# Mutating a nanobody against the UPF0250 protein IMCC3088_1564

The target was IMCC3088_1564, a small UPF0250 family protein from Pseudomonadota. The site in question spanned several β-strands, a helix and nearby loops, with a mix of hydrophobic and charged side chains.

Target sequence: MSQPEPPKIEFPCDYPVKILGRQCDHFETTIFEIVETHAPGFDRAQISRKVSREGTFCSLTITITATGEPQLAAMHQALMDSGLVNMVI

Starting nanobody (VHH): EVQLVESGGGLVQPGGSLRLSCAASGFTISNYAMAWFRQAPGKEREGVSGITPFDGDTYYADSVKGRFTISSDNAKNTVYLQMNSLRPEDTAVYYCARVNGFRYYILSPSGVDYWGKGTLVTVSS

This is the structural model for those sequences.
């Protein structure tokens, strides 16, 4: 019996991107600029923000309209290149 | 040194339950995404369940939703997989994984930077 295929993303779709990084004065502003560049028009009212108990790390969940793997890959690279992001999920 | 040590595998009858544990050392799990993968003989390794222990968000492959539950105990630096209603097709080596490079899916093996040694789960009468 074959295993189920890994989940695939059908584009375009609403995609909740989770961004984890070190909390600093510029964290959210920098992330929002990068996300806007790669997924213009995301709904800023729908952003979920969580901060670690110590206040050291921040998790942002931003729902974007994902249009394809090249978009997601480029956005991932830009977020990692910012120097503020530990992980994009 | 990063280490992931799985335990809790074994032989169980269909419909049974097992709880897998993944003890992590050398890093803090709440700074990463953690996942369970599995590999049946002759098959590719596939994602089963994932968690971001920082905020407790969980992710599941469709084949295990409603049957498996992932959780973490951040104080013990440990991730768990509660497997209920087990089926013969769940037979596999189960691997704990640290995810540190995700393009667009937490259950993709391309994001894994450290794998555990694996623990065998056999579901057979």
């Amino acid at each position: 019996m074959s295993q189920p295929e890994p989940p695939k993303i059908e584009f375009p779709c609403d995609y909740p991107v989770k961004i984890l990084g070190r909390q600093c004065d510029h964290f959210e502003t920098t992330i929002f600029e990068i996300v806007e560049t790669h997924a213009p028009g995301f709904d800023r009212a729908q952003i979920s923000r969580k901060v670690s108990r110590e206040g050291t790390f921040c998790s942002l969940t931003i729902t974007i309209t994902a249009t394809g793997e090249p978009q997601l890959a480029a956005m991932h690279q830009a977020l990692m290149d910012s120097g503020l992001v530990n992980m994009v999920i | 040194e990063v280490q992931l040590v799985e335990s809790g595998g074994g032989l169980v009858q269909p419909g049974g339950s097992l709880r897998l544990s993944c003890a992590a050392s050398g890093f803090t799990i709440s700074n990463y995404a953690m996942a369970w993968f599995r590999q049946a003989p002759g098959k590719e390794r596939e994602g089963v369940s994932g968690i971001t222990p920082f905020d407790g968000d969980t992710y599941y492959a469709d084949s295990v939703k409603g049957r498996f539950t992932i959780s973490s105990d951040n104080a013990k630096n440990t991730v768990y997989l509660q497997m209920n209603s087990l089926r013969p097709e769940d037979t596999a080596v189960y691997y704990c994984a640290r995810v540190n490079g995700f393009r667009y899916y937490i259950l993709s093996p391309s994001g894994v930077d450290y794998w555990g040694k694996g623990t065998l789960v056999t579901v057979s009468s």

Numbering runs sequentially along each chain and follows no antibody scheme. Nothing here was measured: the structures were predicted, and each effect reflects how a model rated the interface.

Every trial was compared with the parent, meaning the best design up to that point. The first parent was the starting nanobody, which could not be placed reliably on the target. All mutations were in the nanobody, and residues of the other chain are marked as the target's.

## Trial 1: T52I and N100S

With T52I in CDR2 and N100S in CDR3, predicted binding was essentially unchanged. One mutation replaced a hydroxyl with hydrophobic bulk, and the other shortened a polar side chain. The binding mode remained uncertain, and neither was kept.

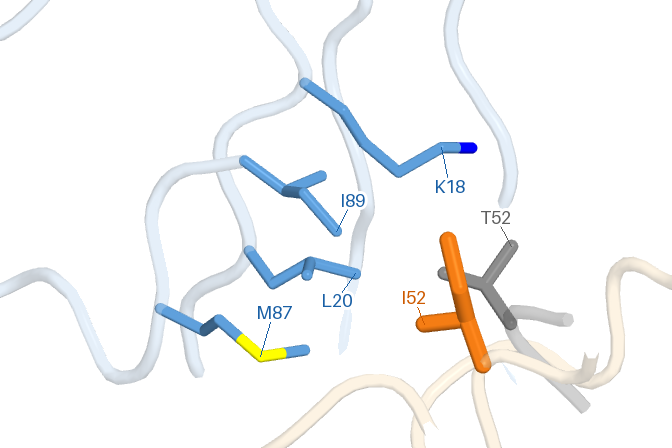
T52I near target Lys18, Leu20, Met87 and Ile89, with the old side chain gray, the new one orange and target residues blue. Only one of the repeated predictions is pictured each time, with dashes for its possible hydrogen bonds; the description keeps to bonds found in a majority of the models.

## Trial 2: D57A and Y59Q

The CDR2 pair D57A and Y59Q reduced predicted binding. The loop gave up a negative charge and an aromatic ring, but neither design had dependable contacts to explain the drop. The parent stayed.

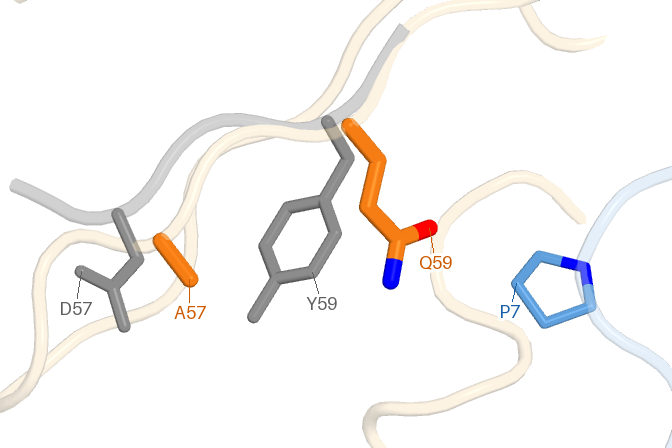
D57A and Y59Q with target Pro7, the old binder overlaid on the new pose.

## Trial 3: A33V and D57A

Predicted binding also fell when A33V in CDR1 accompanied D57A. The placement was again unresolved. Two setbacks sharing D57A hinted that the carboxylate was useful, though the partner mutations could have been responsible.

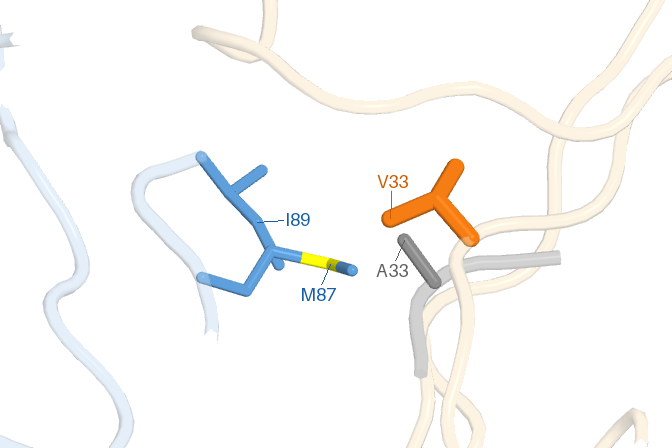
A33V beside target Met87 and Ile89.

## Trial 4: G101R and Y104S

G101R and Y104S, both in CDR3, lowered predicted binding. A flexible glycine became a long cation, and a large aromatic became a small polar residue. Without a trustworthy pose, the cause stayed open.

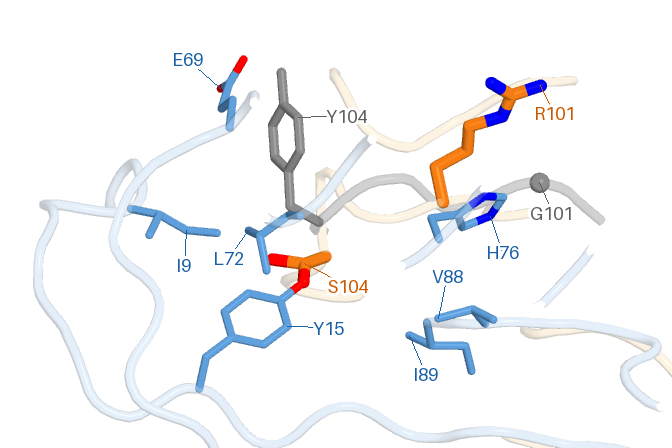
G101R and Y104S with target residues including Tyr15, Glu69, Leu72 and His76.

## Trial 5: F54W and Y104M

Combining F54W in CDR2 with Y104M left predicted binding about where it was. A bigger ring at 54 and a flexible hydrophobic chain at 104 did not settle the nanobody onto the target, so both were dropped.

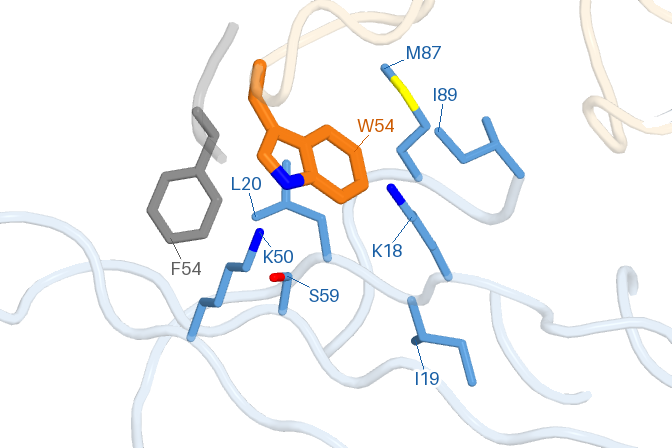
F54W near target Lys18, Leu20, Lys50 and Ser59.

## Trial 6: F54R and D57E

For F54R with D57E, predicted binding was reduced. The first put a positive charge in place of a hydrophobic ring, while the second kept an acid but lengthened it. The pose was too uncertain to tell which mattered.

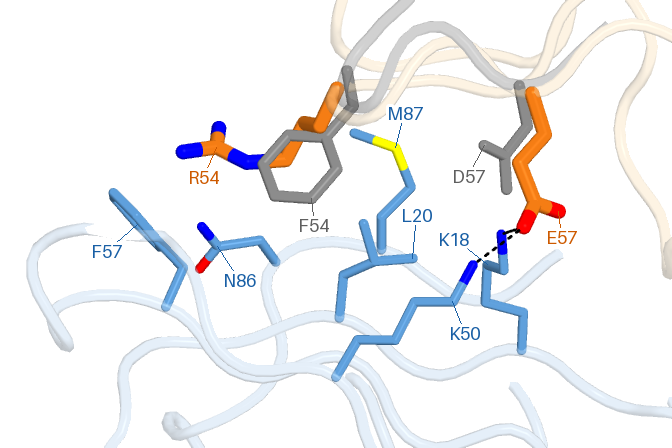
F54R and D57E with target Lys18, Leu20, Lys50 and Phe57, the old binder overlaid on the new pose.

## Trial 7: N31M and Y32V

N31M and Y32V in CDR1 made no real difference to predicted binding. This variant did have interpretable contacts: Met31 lay against target Phe57 and Asn86, and Val32 grazed target Leu20 and Met87. Those brought no clear advantage, and the starting nanobody remained the parent.

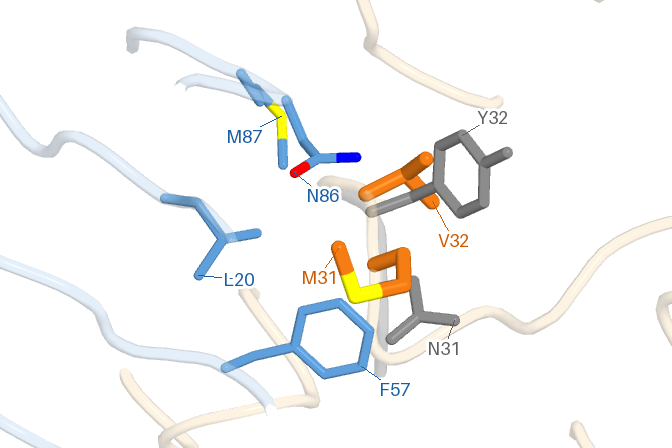
N31M and Y32V beside target Leu20, Phe57, Asn86 and Met87.

## Trial 8: F54Y and Y104K

Pairing F54Y with Y104K weakened predicted binding. Position 54 gained a hydroxyl, and position 104 traded its ring for a positive charge. No reliable contacts emerged to account for the loss.

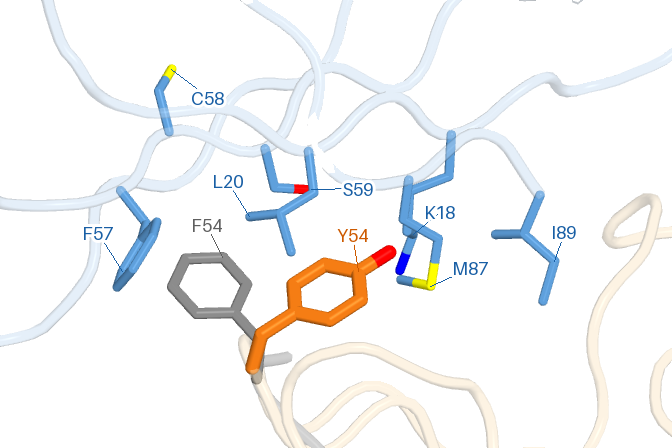
F54Y near target Lys18, Leu20, Phe57 and Ser59.

## Trial 9: A33M and D55I

A33M and D55I reduced predicted binding as well. Both added hydrophobic bulk, and D55I removed an acid from CDR2. The nanobody still had no settled position, so a structural explanation was out of reach.

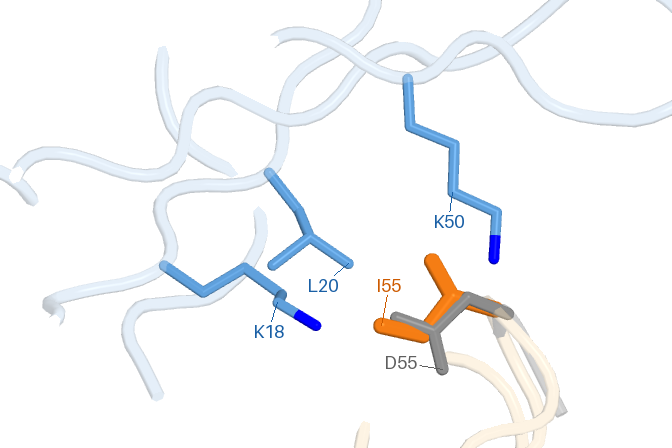
D55I with target Lys18, Leu20 and Lys50, the old binder overlaid on the new pose.

## Trial 10: N31G and Y105W

N31G in CDR1 and Y105W in CDR3 improved predicted binding. Where the parent had no defined contacts, Gly31 now made a backbone hydrogen bond to target Asn86, and Trp105 rested on target Pro6 and Pro7.

Losing the side chain may have let CDR1 approach more closely, and a broad indole ring generally stacks well against proline. Either or both could have helped. The double mutant became the parent.

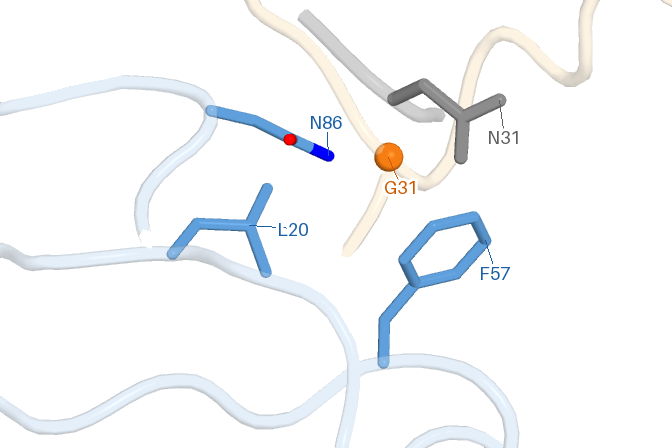
N31G beside target Leu20, Phe57 and Asn86.

## Trial 11: G31P and Y104F

After G31P and Y104F, predicted binding was effectively unchanged. Pro31 touched target Phe57 and Asn86 but lacked glycine's hydrogen bond. Tyr104 had made no consistent contact, whereas Phe104 nestled against target Ile9, Tyr15 and Leu72. The nanobody's Asn100 and Arg103 also gained hydrogen bonds to the backbone of target Val88 and Pro16, respectively.

Gains in CDR3 may have offset a loss in CDR1. Neither mutation was carried forward.

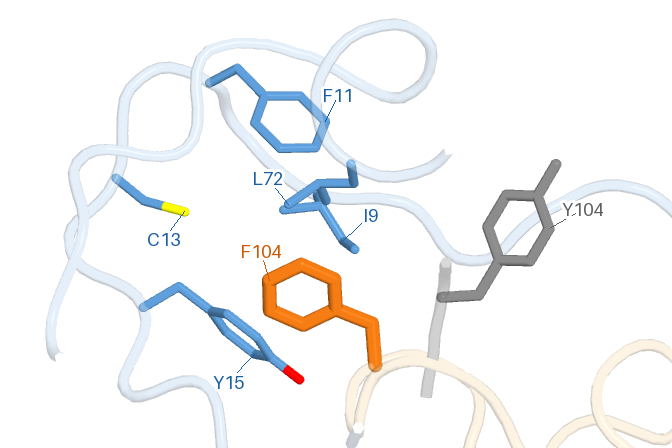
Y104F with target Ile9, Phe11, Tyr15 and Leu72, the old binder overlaid on the new pose.

## Trial 12: Y32G and G101R

Predicted binding dropped with Y32G and G101R. In the parent, Tyr32 leaned on target Asn86, while Gly101 had no stable partner. The mutant could no longer be placed with confidence. Removing the ring was a plausible cause, but so was introducing arginine, which had also featured in the decline in trial 4.

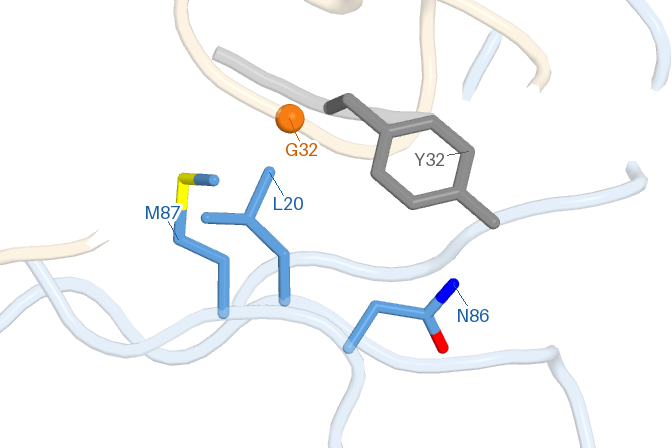
Y32G near target Leu20, Asn86 and Met87.

## Trial 13: F102V and I106L

The CDR3 mutations F102V and I106L had little effect on predicted binding. Phe102 had contacted target Val88 and Ile89, with its backbone hydrogen-bonded to target His76. Val102 instead formed a backbone-to-backbone hydrogen bond with target Val88. Leu106 touched target Ile89 just as isoleucine had.

The ring at 102 therefore seemed dispensable here, perhaps because main-chain pairing compensated. The parent was retained.

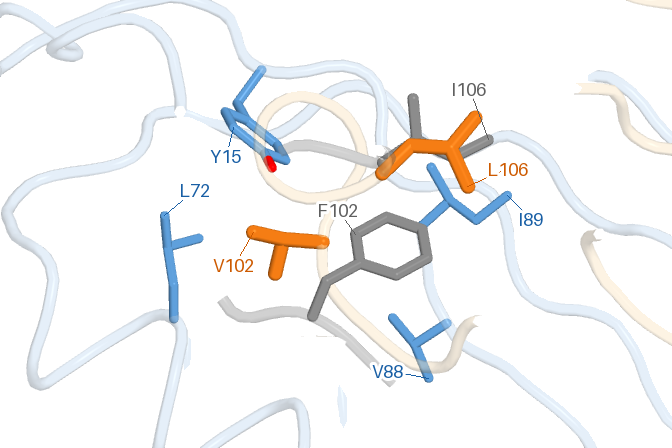
F102V and I106L with target Tyr15, Leu72, Val88 and Ile89, the old binder overlaid on the new pose.

## Trial 14: Y32I and F102V

When F102V came with Y32I, predicted binding was reduced. The pose became unreliable, leaving no assurance of the contacts that Tyr32 had made with target Asn86, or Phe102 with target His76, Val88 and Ile89. Since Val102 had just been tolerated, suspicion fell on the loss of Tyr32, although the two mutations might have interacted.

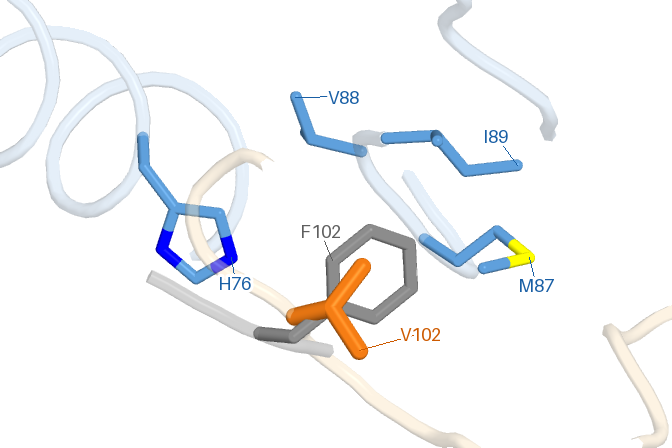
F102V near target His76, Met87, Val88 and Ile89.

## Trial 15: G31Q and F54D

G31Q together with F54D reduced predicted binding. The parent's Gly31 had hydrogen-bonded to target Asn86, and Phe54 had covered target Leu20, Lys50, Val51, Ser52, Phe57 and Ser59. The mutant had no dependable placement.

Aspartate would be a poor cover for leucine and phenylalanine, even with a lysine nearby, and glutamine may have crowded CDR1. The trial could not separate these possibilities.

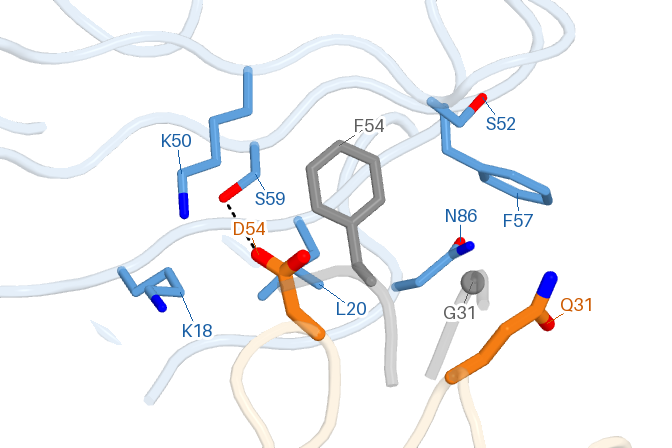
G31Q and F54D with target Leu20, Lys50, Phe57 and Asn86.

## Trial 16: G101S and I106H

With G101S and I106H, predicted binding improved greatly, and the nanobody shifted on the target. Unlike the glycine before it, Ser101 hydrogen-bonded to target His76. His106 gave up isoleucine's contact with target Ile89 and found no lasting replacement.

Elsewhere in CDR3, Asn100 settled against target Met80 and paired its backbone with that of target Val88, while Phe102 lost its packing against that valine. A small hydroxyl suited the histidine and may have helped align the loop along the strand, but releasing Ile106 could also have allowed the shift. Both mutations entered the new parent.

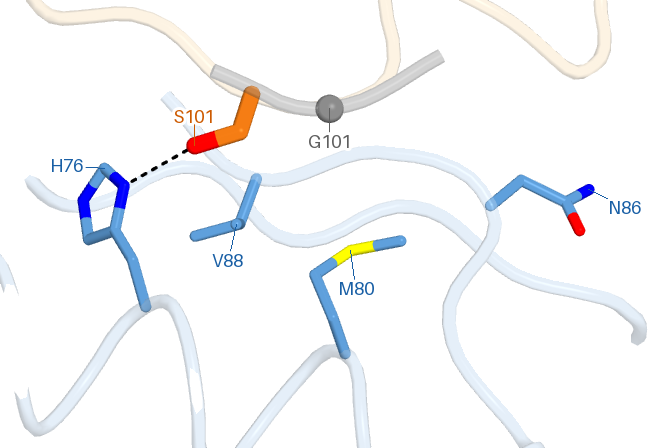
G101S beside target His76, Met80, Asn86 and Val88.

## Trial 17: G31S and F102M

G31S and F102M lowered predicted binding. Locally, little seemed amiss. Ser31 kept the backbone hydrogen bond to target Asn86 and added contact with target Phe57. Met102, like the parent's phenylalanine, paired with the backbone of target Val88 and touched target Ile89.

However, Thr28 in CDR1 lost target Phe57 and Ala33 lost target Met87, even as Tyr104 and Trp105 in CDR3 reached target Ile9 and Ile89, respectively. CDR1 may have sat less snugly, but the contacts did not clearly explain the decline. Both mutations were discarded.

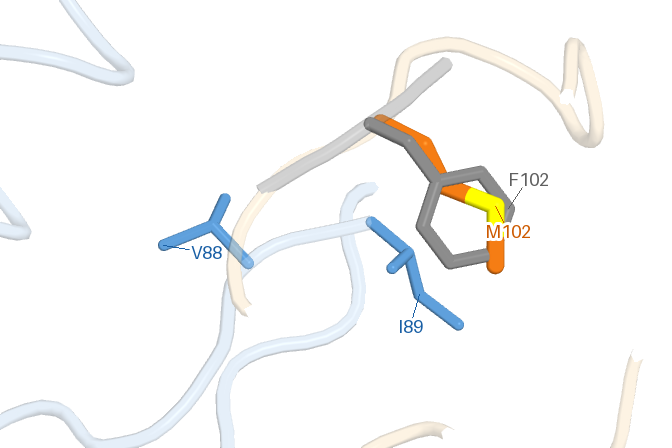
F102M beside target Val88 and Ile89.

## Trial 18: S30I and F54L

S30I in CDR1 and F54L in CDR2 gave an improvement in predicted binding. Ser30 had only brushed target Leu20 and Phe57, and Ile30 was similarly peripheral, also skimming target Ser52. Leu54 kept phenylalanine's contacts with target Leu20, Lys50, Ser52 and Phe57, but let go of target Val51 and Ser59.

Nearby in CDR2, Thr52 and Tyr59 gained hydrogen bonds to target Lys18, and Asp55 came to lie against target Lys50. The smaller leucine may have let the loop settle around the lysines while still covering the hydrophobic patch, though a contribution from Ile30 could not be excluded. This variant became the parent.

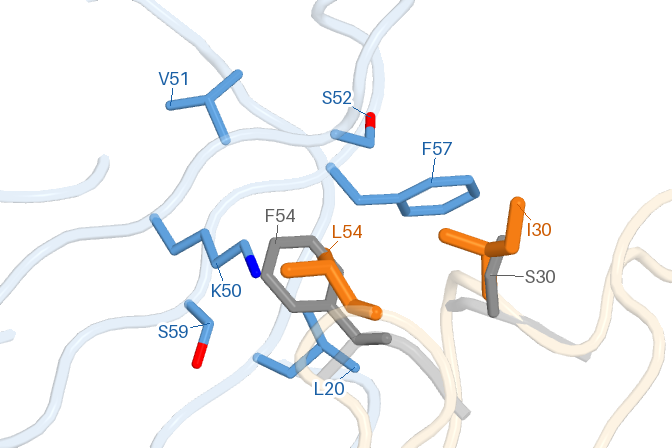
S30I and F54L with target Leu20, Lys50, Ser52 and Phe57.

## Trial 19: Y32L and S101M

Y32L and S101M sharply reduced predicted binding. Leu32 preserved tyrosine's contact with target Asn86 and added target Met87. Met101 still touched target His76, but serine's hydrogen bond was gone.

In CDR2, Thr52 and Tyr59 both lost their hydrogen bonds to target Lys18, and Tyr59 left target Ile89. New packing of Ile30 on target Phe57 and Trp105 on target Ile89 did not compensate. The pair seemed to have traded well-aimed polar bonds for less useful hydrophobic contact, and it was not kept.

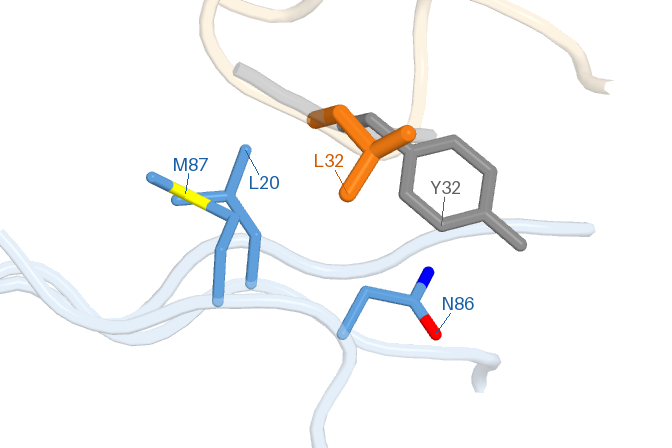
Y32L near target Leu20, Asn86 and Met87.

## The resulting nanobody

The best design came from trial 18 and carried S30I, N31G, F54L, G101S, Y105W and I106H. Its predicted binding was greatly improved over the start, and its interface was modelled with confidence.

Final sequence: EVQLVESGGGLVQPGGSLRLSCAASGFTIIGYAMAWFRQAPGKEREGVSGITPLDGDTYYADSVKGRFTISSDNAKNTVYLQMNSLRPEDTAVYYCARVNSFRYWHLSPSGVDYWGKGTLVTVSS

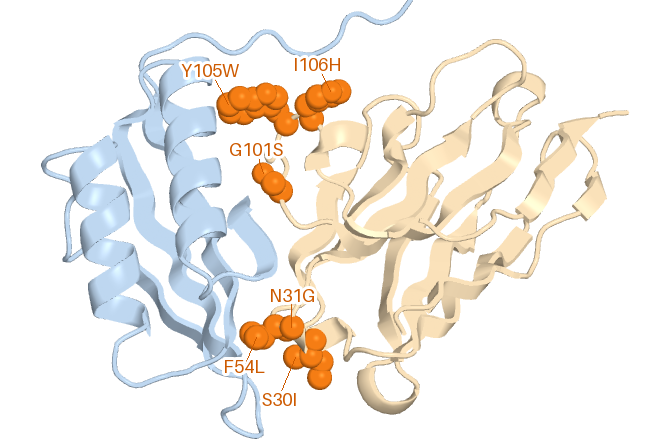
The whole final complex, with the target pale blue, the nanobody pale orange and side chains that differ from the start as orange spheres.

## What this target wants from a binder

Because mutations came in pairs, these preferences are inferences. In CDR1, the predictions favored glycine at 31, with its backbone bonded to target Asn86, and Tyr32 against the same residue. Thr28 and Ala33 flanked them on target Phe57 and Met87.

In CDR2, they favored a medium-sized hydrophobic residue at 54 over target Leu20 and Phe57, surrounded by polar partners for target Lys18. Thr52 and Tyr59 supplied hydrogen bonds to that lysine, while Asp55 and Asp57 formed salt bridges with it.

In CDR3, they favored a small hydrogen-bonding residue at 101 for target His76, with the backbones of Asn100 and Phe102 paired to target Val88. Arg103, never mutated, formed a salt bridge with target Glu69 and a hydrogen bond to target His76. Aromatics completed the interface: Tyr104 lay on target Tyr15 and Pro16, and Trp105 ended up against target Ile9, Phe11, Tyr15 and Leu72.

The predictions argued against charge at 54, long side chains at 101, removing the CDR2 acids, and replacing Tyr32 once the pose had formed. They gave little reward for extra hydrophobic contact when it came at the expense of hydrogen bonds to target Lys18 and His76.